# Changing a nanobody against pyridoxal phosphate homeostasis protein

The target is pyridoxal phosphate homeostasis protein from Buchnera aphidicola subsp. Schizaphis graminum.

Target sequence: MNNININIKIIKKKIQYFLKKNNYPLKKIKIIAVSKNQGIDKIKLAISSGIHEFGENYVQEGIDKIQKLKKYQNIIWHFIGKVQSNKTKIIAENFDWCQTIDREKIAILLNKYREKKSFPMNVLMQINISNEVTKNGICIKNYKKLAKTISLMPNLNFRGIMMMPEVEKKMIKQNDNYKNGNFIFNELKKEYQSIDTLSLGTSFDIENALLFHSNMIRIGRFIFKNQVR

Starting nanobody, numbered sequentially along its chain: QVQLVESGGALVQPGGSLRLSCAASGRTSGILVARWYRQAPGKEREWVAYINLRNNRILYEDSVKGRFTISRDDARNTVYLQMNSLKPEDTAVYYCAAIVDVRGIKTPYWGQGTQVTVSS

Structure prediction before any mutation:
């Protein structure tokens, strides 16, 4: 019995049950398997279980996996970690998506280093609505300028936005954050036809993310754990 | 809605020259970048040259630097690849590719290719 296969089926059923119970349209929600700290064998099991999109948080670990799994031509790799300026070249050359653009310098560098690839890099703007501790993500007051900059980059496709859950708040006021995220997403759709991706939700808050119309969920430990309970 | 047509491929002797053309038609105002690729028999397609049509940034693959020159003619919506000092290893089908932007949707388009053969 393949625990990863069972875990993926459970997640898919949970998503469909939530959509049906709340009278939301039954639509395909993309599941990004967050593979940080997972070995190649577990990634292969996830592939055989129908997962084709993986998220990596750390550049060197991600590059090693991309190379070792090169024979799987249909894998889509997302970079979902903080983008350091000195790592933009290797990210742009190896990943299909970057979900974590939070400043103009990063957009400009990723665009520059994507020049040799035949396909634009798909990118999401990471939004920071929380004003407490974290510095990751663009401030809600400044997202329009960054969105315009990204939209003008010829080697980037601006696909939408991403938000992280508030870990220190433990679900307190998370409805407001994802509600504001959905609002920003819809405002961007009015201006840019490329906007089709709202990347909200992890293992901790998948139902709240679905409540606010996420269409891309990032699931790590829940997929790769050995115990299904 | 953008069509790319390559021309200029031919049989040429080592040391010879060719100029390839990539003519764009349709909604050409949205073309942002153009690229040349080549694919030799039994090999993977490889990048050769790049031009950003908005700011004229140009890049070449190392093995063609000093021998190949990418250029543009905006009046004819055409990008060129001038190939000098041709070698047998330059034998390939040469493809033009472009990124076209329509309100933020950036889509690659490819031509059908033109054959370059460098042989005695």
């Amino acid at each position: 019995m393949n625990n990863i296969n069972i875990n993926i089926k459970i997640i898919k059923k949970k998503i469909q049950y939530f959509l049906k119970k709340n009278n939301y349209p039954l639509k395909k929600i993309k599941i990004i398997a967050v593979s940080k700290n997972q070995g190649i064998d577990k990634i292969k099991l996830a592939i055989s279980s129908g997962i084709h999109e993986f998220g990596e948080n750390y550049v060197q670990e991600g590059i090693d996996k991309i190379q070792k799994l090169k024979k799987y031509q249909n894998i889509i790799w997302h970079f979902i970690g903080k983008v350091q300026s000195n790592k933009t070249k290797i990210i742009a050359e190896n990943f299909d998506w970057c979900q974590t653009i939070d400043r103009e310098k990063i957009a400009i560098l990723l665009n520059k280093y994507r020049e040799k690839k035949s396909f634009p890099m798909n990118v999401l703007m990471q939004i920071n609505i929380s004003n407490e501790v974290t510095k990751n993500g663009i401030c809600i007051k400044n997202y329009k300028k960054l969105a315009k900059t990204i939209s003008l980059m010829p080697n980037l496709n601006f696909r939408g936005i991403m938000m992280m859950p508030e870990v220190e708040k433990k679900m307190i006021k998370q409805n407001d954050n994802y509600k504001n995220g959905n609002f920003i997403f819809n405002e961007l759709k009015k201006e840019y036809q490329s906007i089709d991706t709202l990347s909200l939700g992890t293992s901790f808050d998948i139902e709240n993310a679905l409540l606010f119309h996420s269409n891309m969920i990032r699931i790590g430990r829940f997929i790769f754990k050995n115990q299904v309970r | 809605q953008v069509q790319l047509v390559e021309s200029g491929g031919a049989l040429v002797q080592p040391g010879g020259s060719l100029r390839l053309s990539c003519a764009a038609s349709g909604r050409t105002s949205g073309i942002l970048v153009a690229r040349w690729y080549r694919q030799a028999p039994g090999k993977e397609r490889e990048w050769v040259a790049y031009i950003n049509l908005r700011n004229n940034r140009i890049l070449y693959e190392d093995s063609v630097k000093g021998r190949f020159t990418i250029s543009r003619d905006d009046a004819r919506n055409t990008v060129y690849l001038q190939m000098n000092s041709l070698k047998p290893e330059d034998t390939a089908v040469y493809y033009c590719a472009a990124i076209v932007d329509v309100r933020g949707i950036k889509t690659p388009y490819w031509g059908q290719g033109t054959q370059v053969t460098v042989s005695s």

All structures and binding outcomes here are computational predictions, not measurements.

## Variant 1: R103->K

Could you say whether R103->K, in the binder's CDR3 loop, is a favourable change?

Result: Neutral for predicted binding, so the starting design remains the incumbent. Lysine rests against target Q193 as arginine does, and binder Y37 adds a hydrogen bond to the backbone of target K117. One long, positive side chain apparently stands in for the other.

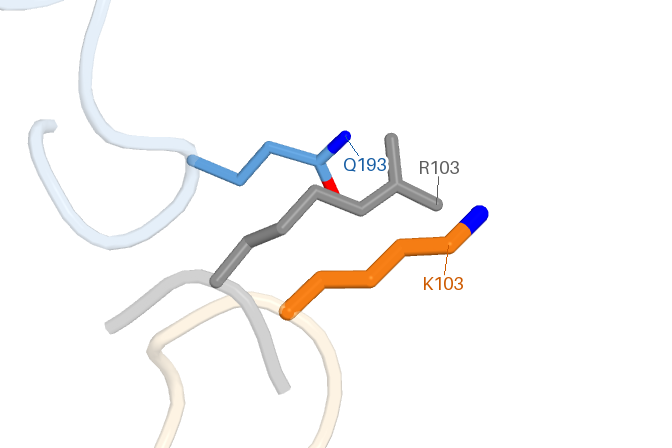
R103->K beside target Q193, with the old side chain gray, the new one orange and the target blue. These views use one predicted model apiece and draw its polar contacts as dashes; the discussion ignores those that don't recur across predictions.

## Variant 2: P108->L

Does P108->L in CDR3 strengthen or weaken the complex?

Result: Neither, in the model, and the incumbent stays. Proline lies against target F119 and P120, whereas leucine meets S118 and F119. Either nonpolar side chain seems able to cover this target loop, trading one contact for another.

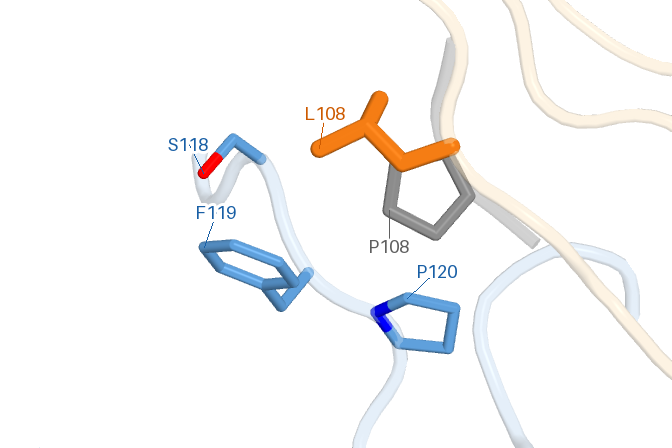
P108->L beside target S118, F119 and P120.

## Variant 3: R54->I and R103->K

Does a variant with R54->I in CDR2 and R103->K hold the target more tightly?

Result: Seemingly not; its predicted grip stays similar, and neither change is kept. Binder position 54 has no lasting contact with either side chain, while K103 only grazes target Q193. Elsewhere, binder E44 gains a salt bridge to target K70, and binder K106 loses its hydrogen bond to the backbone of target M153.

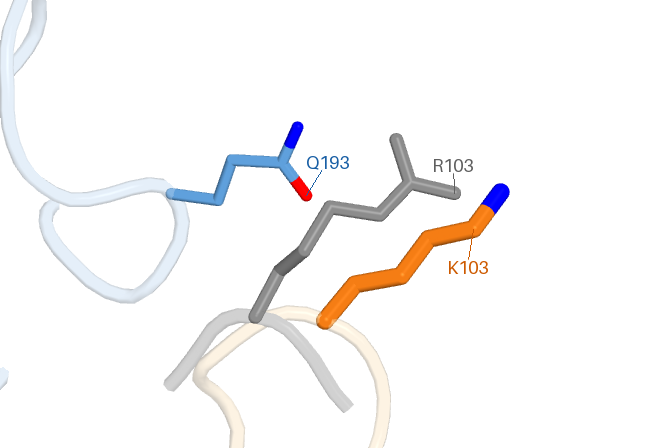
R103->K near target Q193, with the old binder overlaid on the new pose.

## Variant 4: V33->T and I105->S

Would V33->T in CDR1 and I105->S in CDR3 be worth keeping?

Result: Not especially; computed binding barely changes, and the incumbent stands. Threonine, shaped much like valine, preserves the contact with target P154. The smaller serine still meets target S194 but lets go of Q193, which gains a hydrogen bond from binder R103, perhaps in compensation.

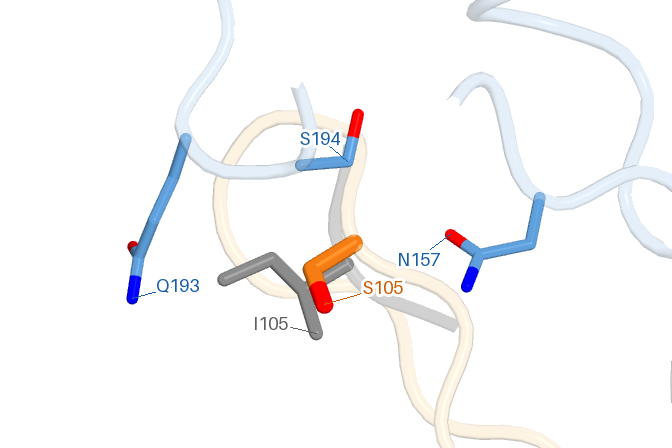
I105->S among target N157, Q193 and S194.

## Variant 5: Y50->T and K106->L

Would Y50->T in CDR2 with K106->L in CDR3 be a step backward?

Result: Yes, predicted binding worsens greatly, and both are discarded. Binder K106 donates hydrogen bonds to the backbone of target S151, M153 and L156. Leucine lies against target P120, P154 and N157, but has no amino group to offer those backbone oxygens.

At binder position 50, threonine hydrogen-bonds to target E115 but gives up tyrosine's bond to N155. The lost polar contacts plausibly explain the decline, though the cost cannot be divided between the changes.

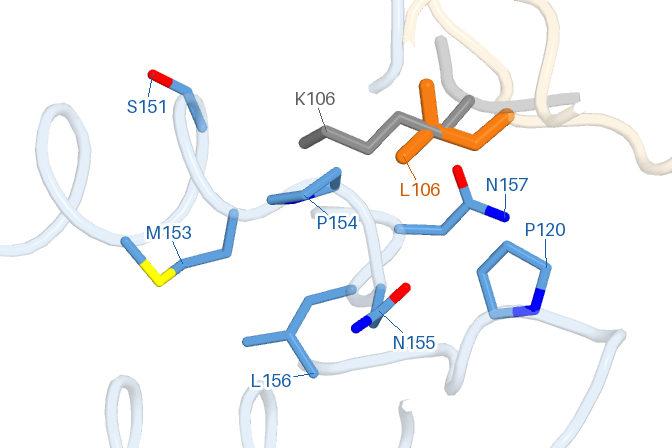
K106->L beside target P120, S151 and the stretch from M153 to N157.

## Variant 6: L32->I and P108->L

Could L32->I in CDR1, together with P108->L, cost the binder some grip?

Result: No, the modelled grip stays as before, and so does the incumbent. Isoleucine retains leucine's contact with target P154, whose nonpolar ring seems to suit either isomer. Binder L108 again exchanges target P120 for S118 while keeping F119.

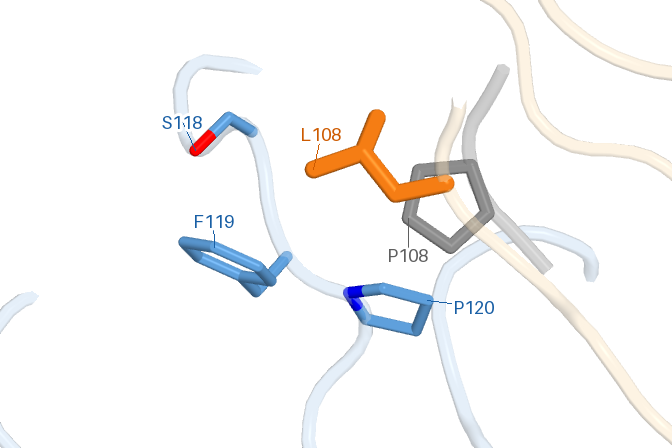
P108->L alongside target S118, F119 and P120.

## Variant 7: G104->Q

Would you call G104->Q in CDR3 a favourable change?

Result: Yes, favourable for predicted binding, and this variant becomes the incumbent. Glycine only brushes target N157 and S194. Glutamine reaches out to hydrogen-bond with the backbone of target E191 and Q193 and lies against Y192, while binder R103 adds a hydrogen bond to Q193. The gain probably comes from an amide on a side chain long enough to reach this loop's backbone.

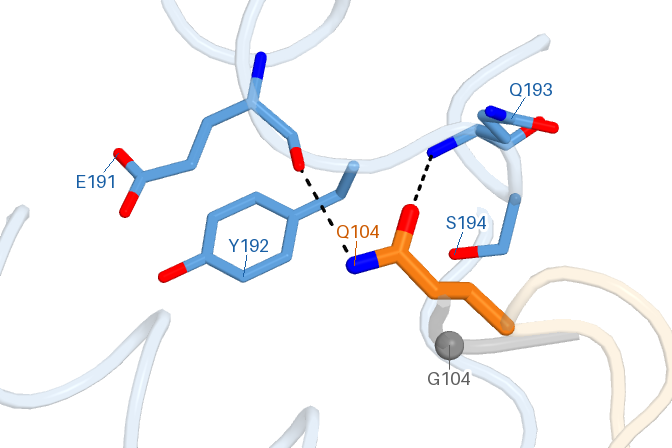
G104->Q beside target E191, Y192, Q193 and S194.

## Variant 8: R57->E and R103->G

Do R57->E in CDR2 and R103->G strengthen or weaken the complex?

Result: They strengthen it in the model, and both join Q104 in the incumbent. Binder position 57 loses its salt bridge with target E115 and now only skims K112. Glycine at 103 gives up the hydrogen bond to target Q193.

The gains appear in the binder's framework: Y37 settles against target K116, and W47 meets target E115 and hydrogen-bonds to its backbone. Shedding positive charge may help beside this lysine-rich stretch of the target, but neither change is tested alone here.

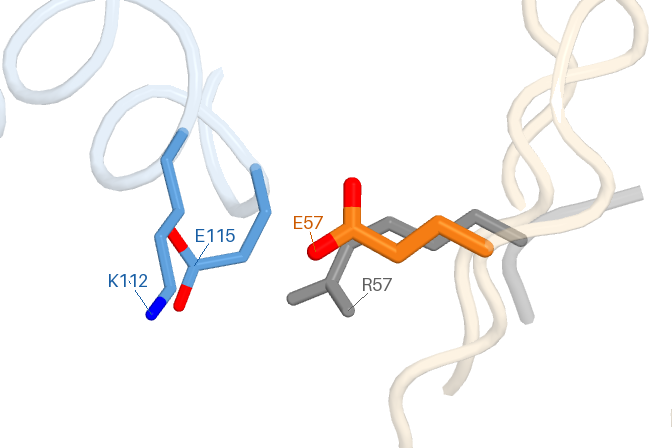
R57->E near target K112 and E115.

## Variant 9: D101->L and Q104->G

Does the binder hold on more tightly with D101->L and Q104->G, both in CDR3?

Result: Seemingly not; the predicted grip is similar, and the incumbent is retained. Binder position 101 makes no persistent contact before or after. Returning to glycine at 104 removes the bonds to the backbone of target E191 and Q193 and the contact with Y192. The contacts do not explain why this costs so little.

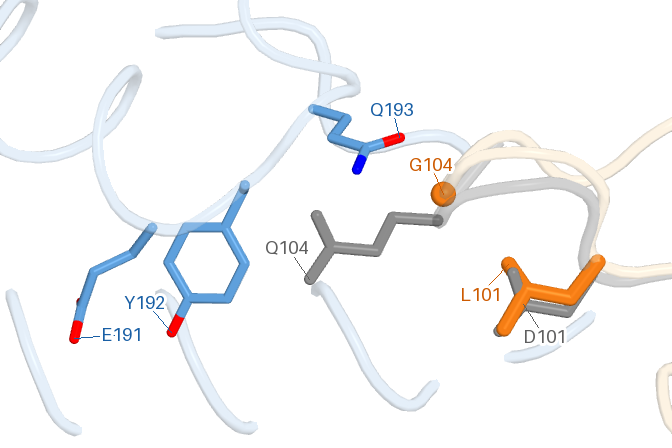
Q104->G and D101->L with target E191, Y192 and Q193.

## Variant 10: D101->N and Q104->G

If D101->N and Q104->G were adopted, would they be worth keeping?

Result: No, computed binding declines, so the incumbent stays. The same glutamine contacts disappear, and binder N101 finds no stable partner. This variant differs from the previous one only at 101, so that position may act indirectly, perhaps through loop shape. Binder R35 also stops resting against target K117 this time.

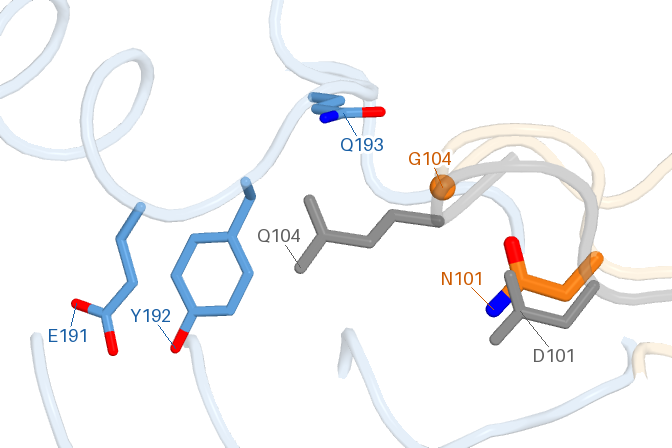
Q104->G and D101->N with target E191, Y192 and Q193.

## Variant 11: R35->Y and I99->Y

Would R35->Y in CDR1 with I99->Y in CDR3 set this binder back?

Result: Yes, predicted binding is far worse, and neither is kept. In the incumbent, binder R35 hydrogen-bonds to target N155 and to the backbone of R114, E115 and K117, while binder I99 touches target P120.

The variant cannot be placed reliably on the target, so its contacts are unknown. Tyrosine probably cannot reproduce arginine's spread of hydrogen bonds, and the new rings may also crowd the interface.

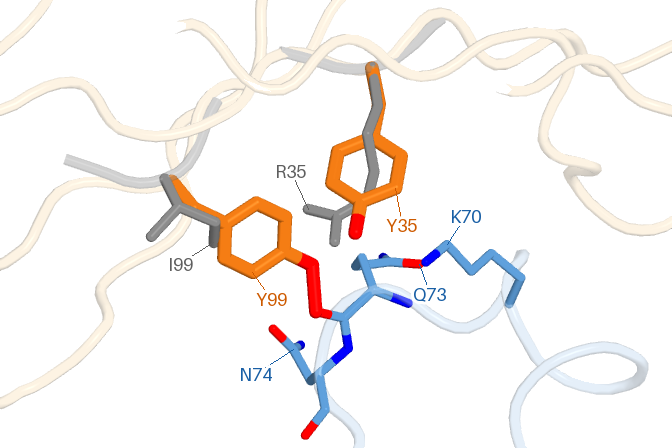
R35->Y and I99->Y with target K70, Q73 and N74, the old binder overlaid on the new pose.

## Variant 12: I99->T and Q104->G

Could I99->T with Q104->G cost the binder some of its hold?

Result: No, the predicted grip tightens slightly. The new incumbent carries E57, T99 and G103, with its original glycine back at 104.

Threonine only grazes target S118, P120 and P154, and glutamine's contacts vanish again, while binder P108 gains contact with target S118. A smaller residue at 99 may let CDR3 settle differently, but the contacts offer no clear explanation for this small gain.

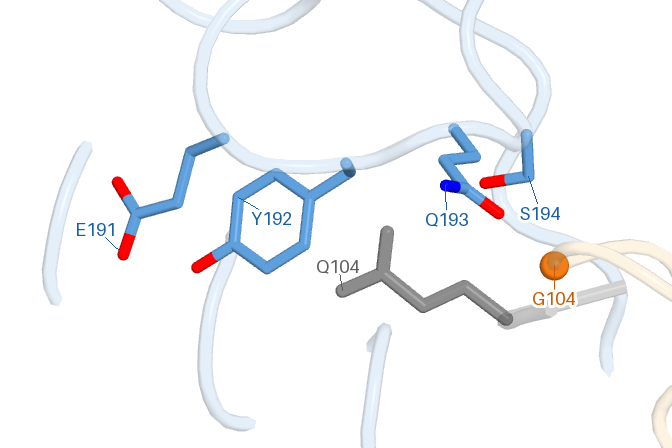
Q104->G beside target E191, Y192, Q193 and S194.

## Variant 13: E57->R and G103->K

May I ask whether E57->R and G103->K are favourable together?

Result: Neither favourable nor harmful in the prediction, leaving the incumbent in place. Arginine restores the salt bridge to target E115, and lysine leans on target Q193. However, binder R57 sits near the like charge of target K112, and binder W47 and L59 lose contact with E115. These effects may cancel.

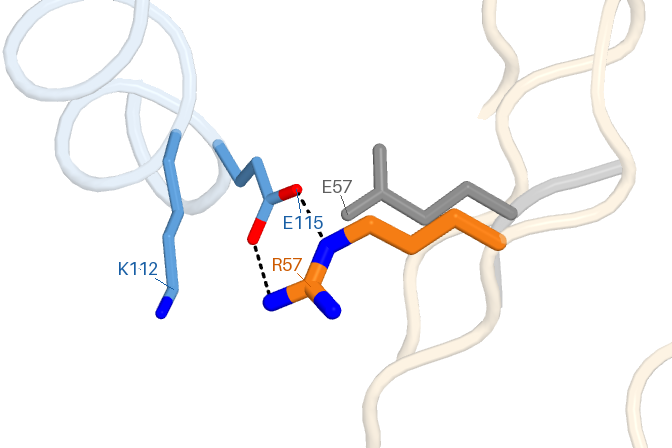
E57->R beside target K112 and E115.

## Variant 14: E57->R

Does E57->R alone strengthen or weaken the complex?

Result: It does neither in the model, so E57 stays. The salt bridge to target E115 again comes with a close approach to target K112 and the loss of E115's contacts with binder W47 and L59. Since reversing this charge matters so little here, it would be unsafe to credit variant 8 to position 57 alone.

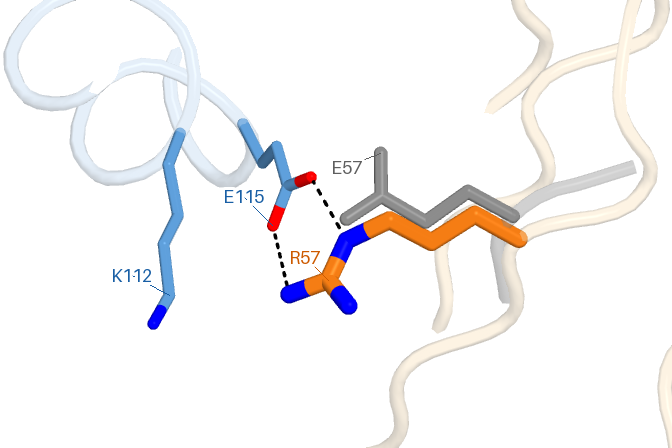
E57->R with target K112 and E115.

## Variant 15: N56->G

Does the N56->G variant, altered in CDR2, hold the target more tightly?

Result: Seemingly not; the computed grip is much the same, and N56 remains. Neither residue engages the target consistently, which probably explains the indifference. Binder E44 forms a salt bridge with target K70, as in variant 3, again without a net gain.

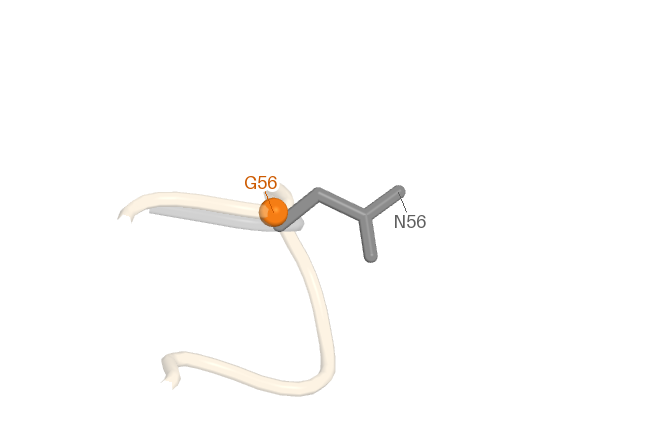
N56->G, with no target residue near enough to be drawn.

## Variant 16: G30->A and G103->R

Would G30->A in CDR1 and G103->R be worth adopting?

Result: Not especially; predicted binding hardly moves, and the incumbent stands. Binder position 30 has no regular partner either way. Arginine at 103 merely brushes target Q193 and S194, so its extra length appears to add little.

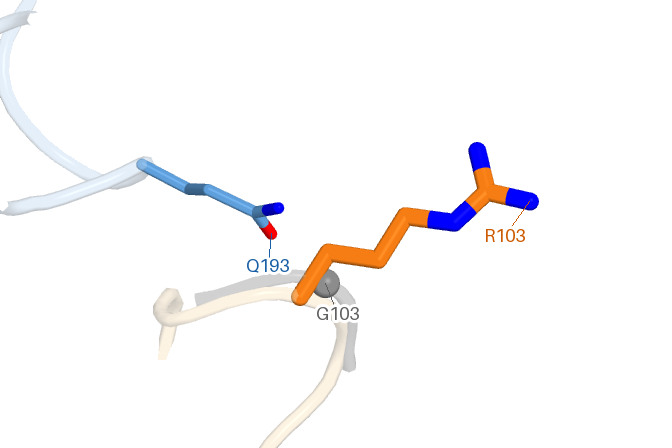
G103->R near target Q193.

## Variant 17: Y50->R and T99->M

Would Y50->R with T99->M be a step backward?

Result: Yes, modelled binding worsens sharply, and both are dropped. Arginine forms a salt bridge with target E115 but loses tyrosine's snug fit against it and the hydrogen bond to target N155. Methionine reaches target P120, while binder L32 and V33 both come away from target P154.

As in variant 5, replacing Y50 accompanies the loss of binder R35's bond to the E115 backbone. The tyrosine may help seat its neighbours, though methionine could share the blame.

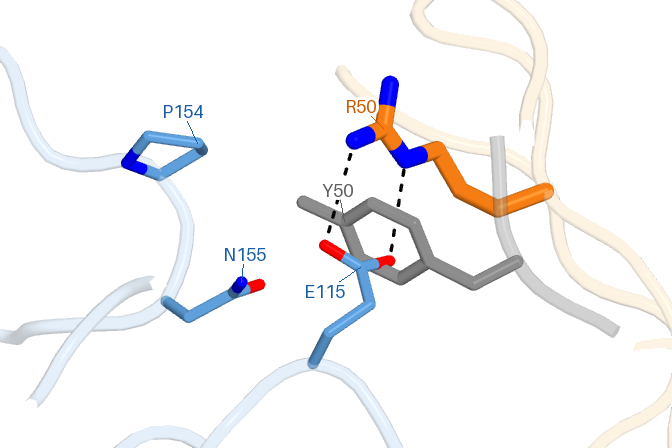
Y50->R among target E115, P154 and N155.

## Variant 18: G104->H and K106->Y

Could G104->H and K106->Y cost the binder some grip?

Result: Yes, the predicted grip loosens greatly, and the incumbent is kept. Histidine gains a hydrogen bond to target Q193. Tyrosine lies against target P120, P154, L156 and N157 and still bonds to the backbone of S151, but lysine's bonds to M153 and L156 are gone. A neutral hydroxyl is probably a poor substitute for a charged amino group among backbone oxygens, although histidine's effect cannot be separated out.

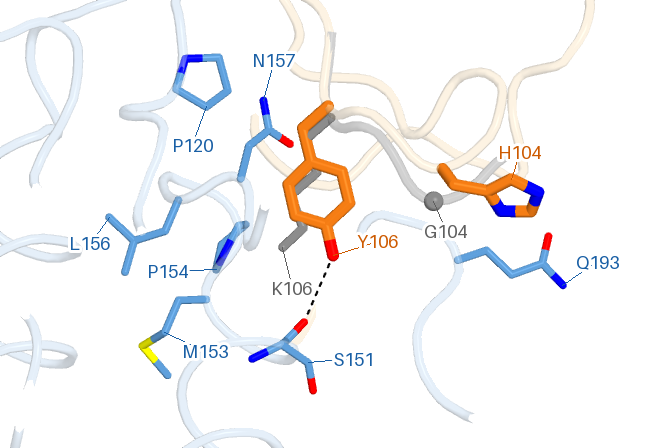
K106->Y and G104->H with target P120, S151, M153, P154, L156, N157 and Q193.

## The resulting design

The best design overall is variant 12, which differs from the start by R57->E, I99->T and R103->G. It is predicted to bind far better than the starting nanobody, and its interface is modelled with confidence.

Final sequence: QVQLVESGGALVQPGGSLRLSCAASGRTSGILVARWYRQAPGKEREWVAYINLRNNEILYEDSVKGRFTISRDDARNTVYLQMNSLKPEDTAVYYCAATVDVGGIKTPYWGQGTQVTVSS

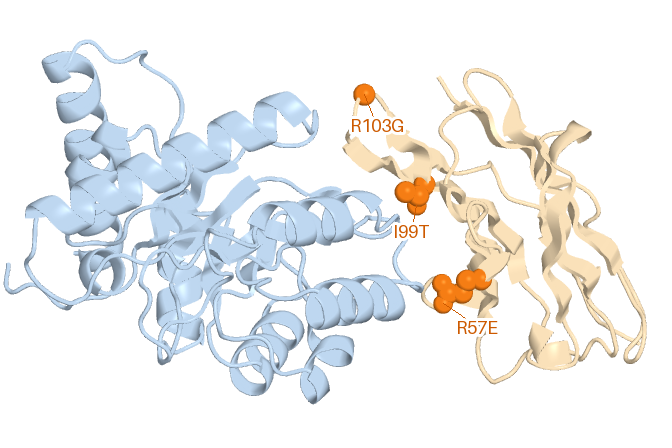
The whole final complex, with the target pale blue, the binder pale orange and the side chains that differ from the start as orange spheres.

## What does this target want from a binder?

The predictions favour hydrogen-bond donors that reach the target's backbone. Binder R35 serves target E115 and K117 in this way, and binder K106 serves target S151, M153 and L156. They also favour tyrosine at binder position 50, lying against target E115 and bonding to N155. Every variant replacing one of these residues fares far worse, although each carries a second change.

Around them, the favoured design keeps nonpolar and aromatic contacts. Binder L32 and V33 cover target P154, binder Y37, W47, L59 and W110 line the target loop from E115 to S118, and binder P108 meets target S118 and F119. Similar shapes at 32 and 33 appear tolerated, as does leucine at 108.

The best prediction has glutamate at binder position 57, threonine at 99 and glycine at 103, though none is shown to help alone. Glutamine at 104 does help alone, yet proves dispensable alongside T99. Above all, the predictions favour keeping the hydrogen bonds of R35, Y50 and K106, and they argue against trading those bonds for extra nonpolar contact or a salt bridge to target E115.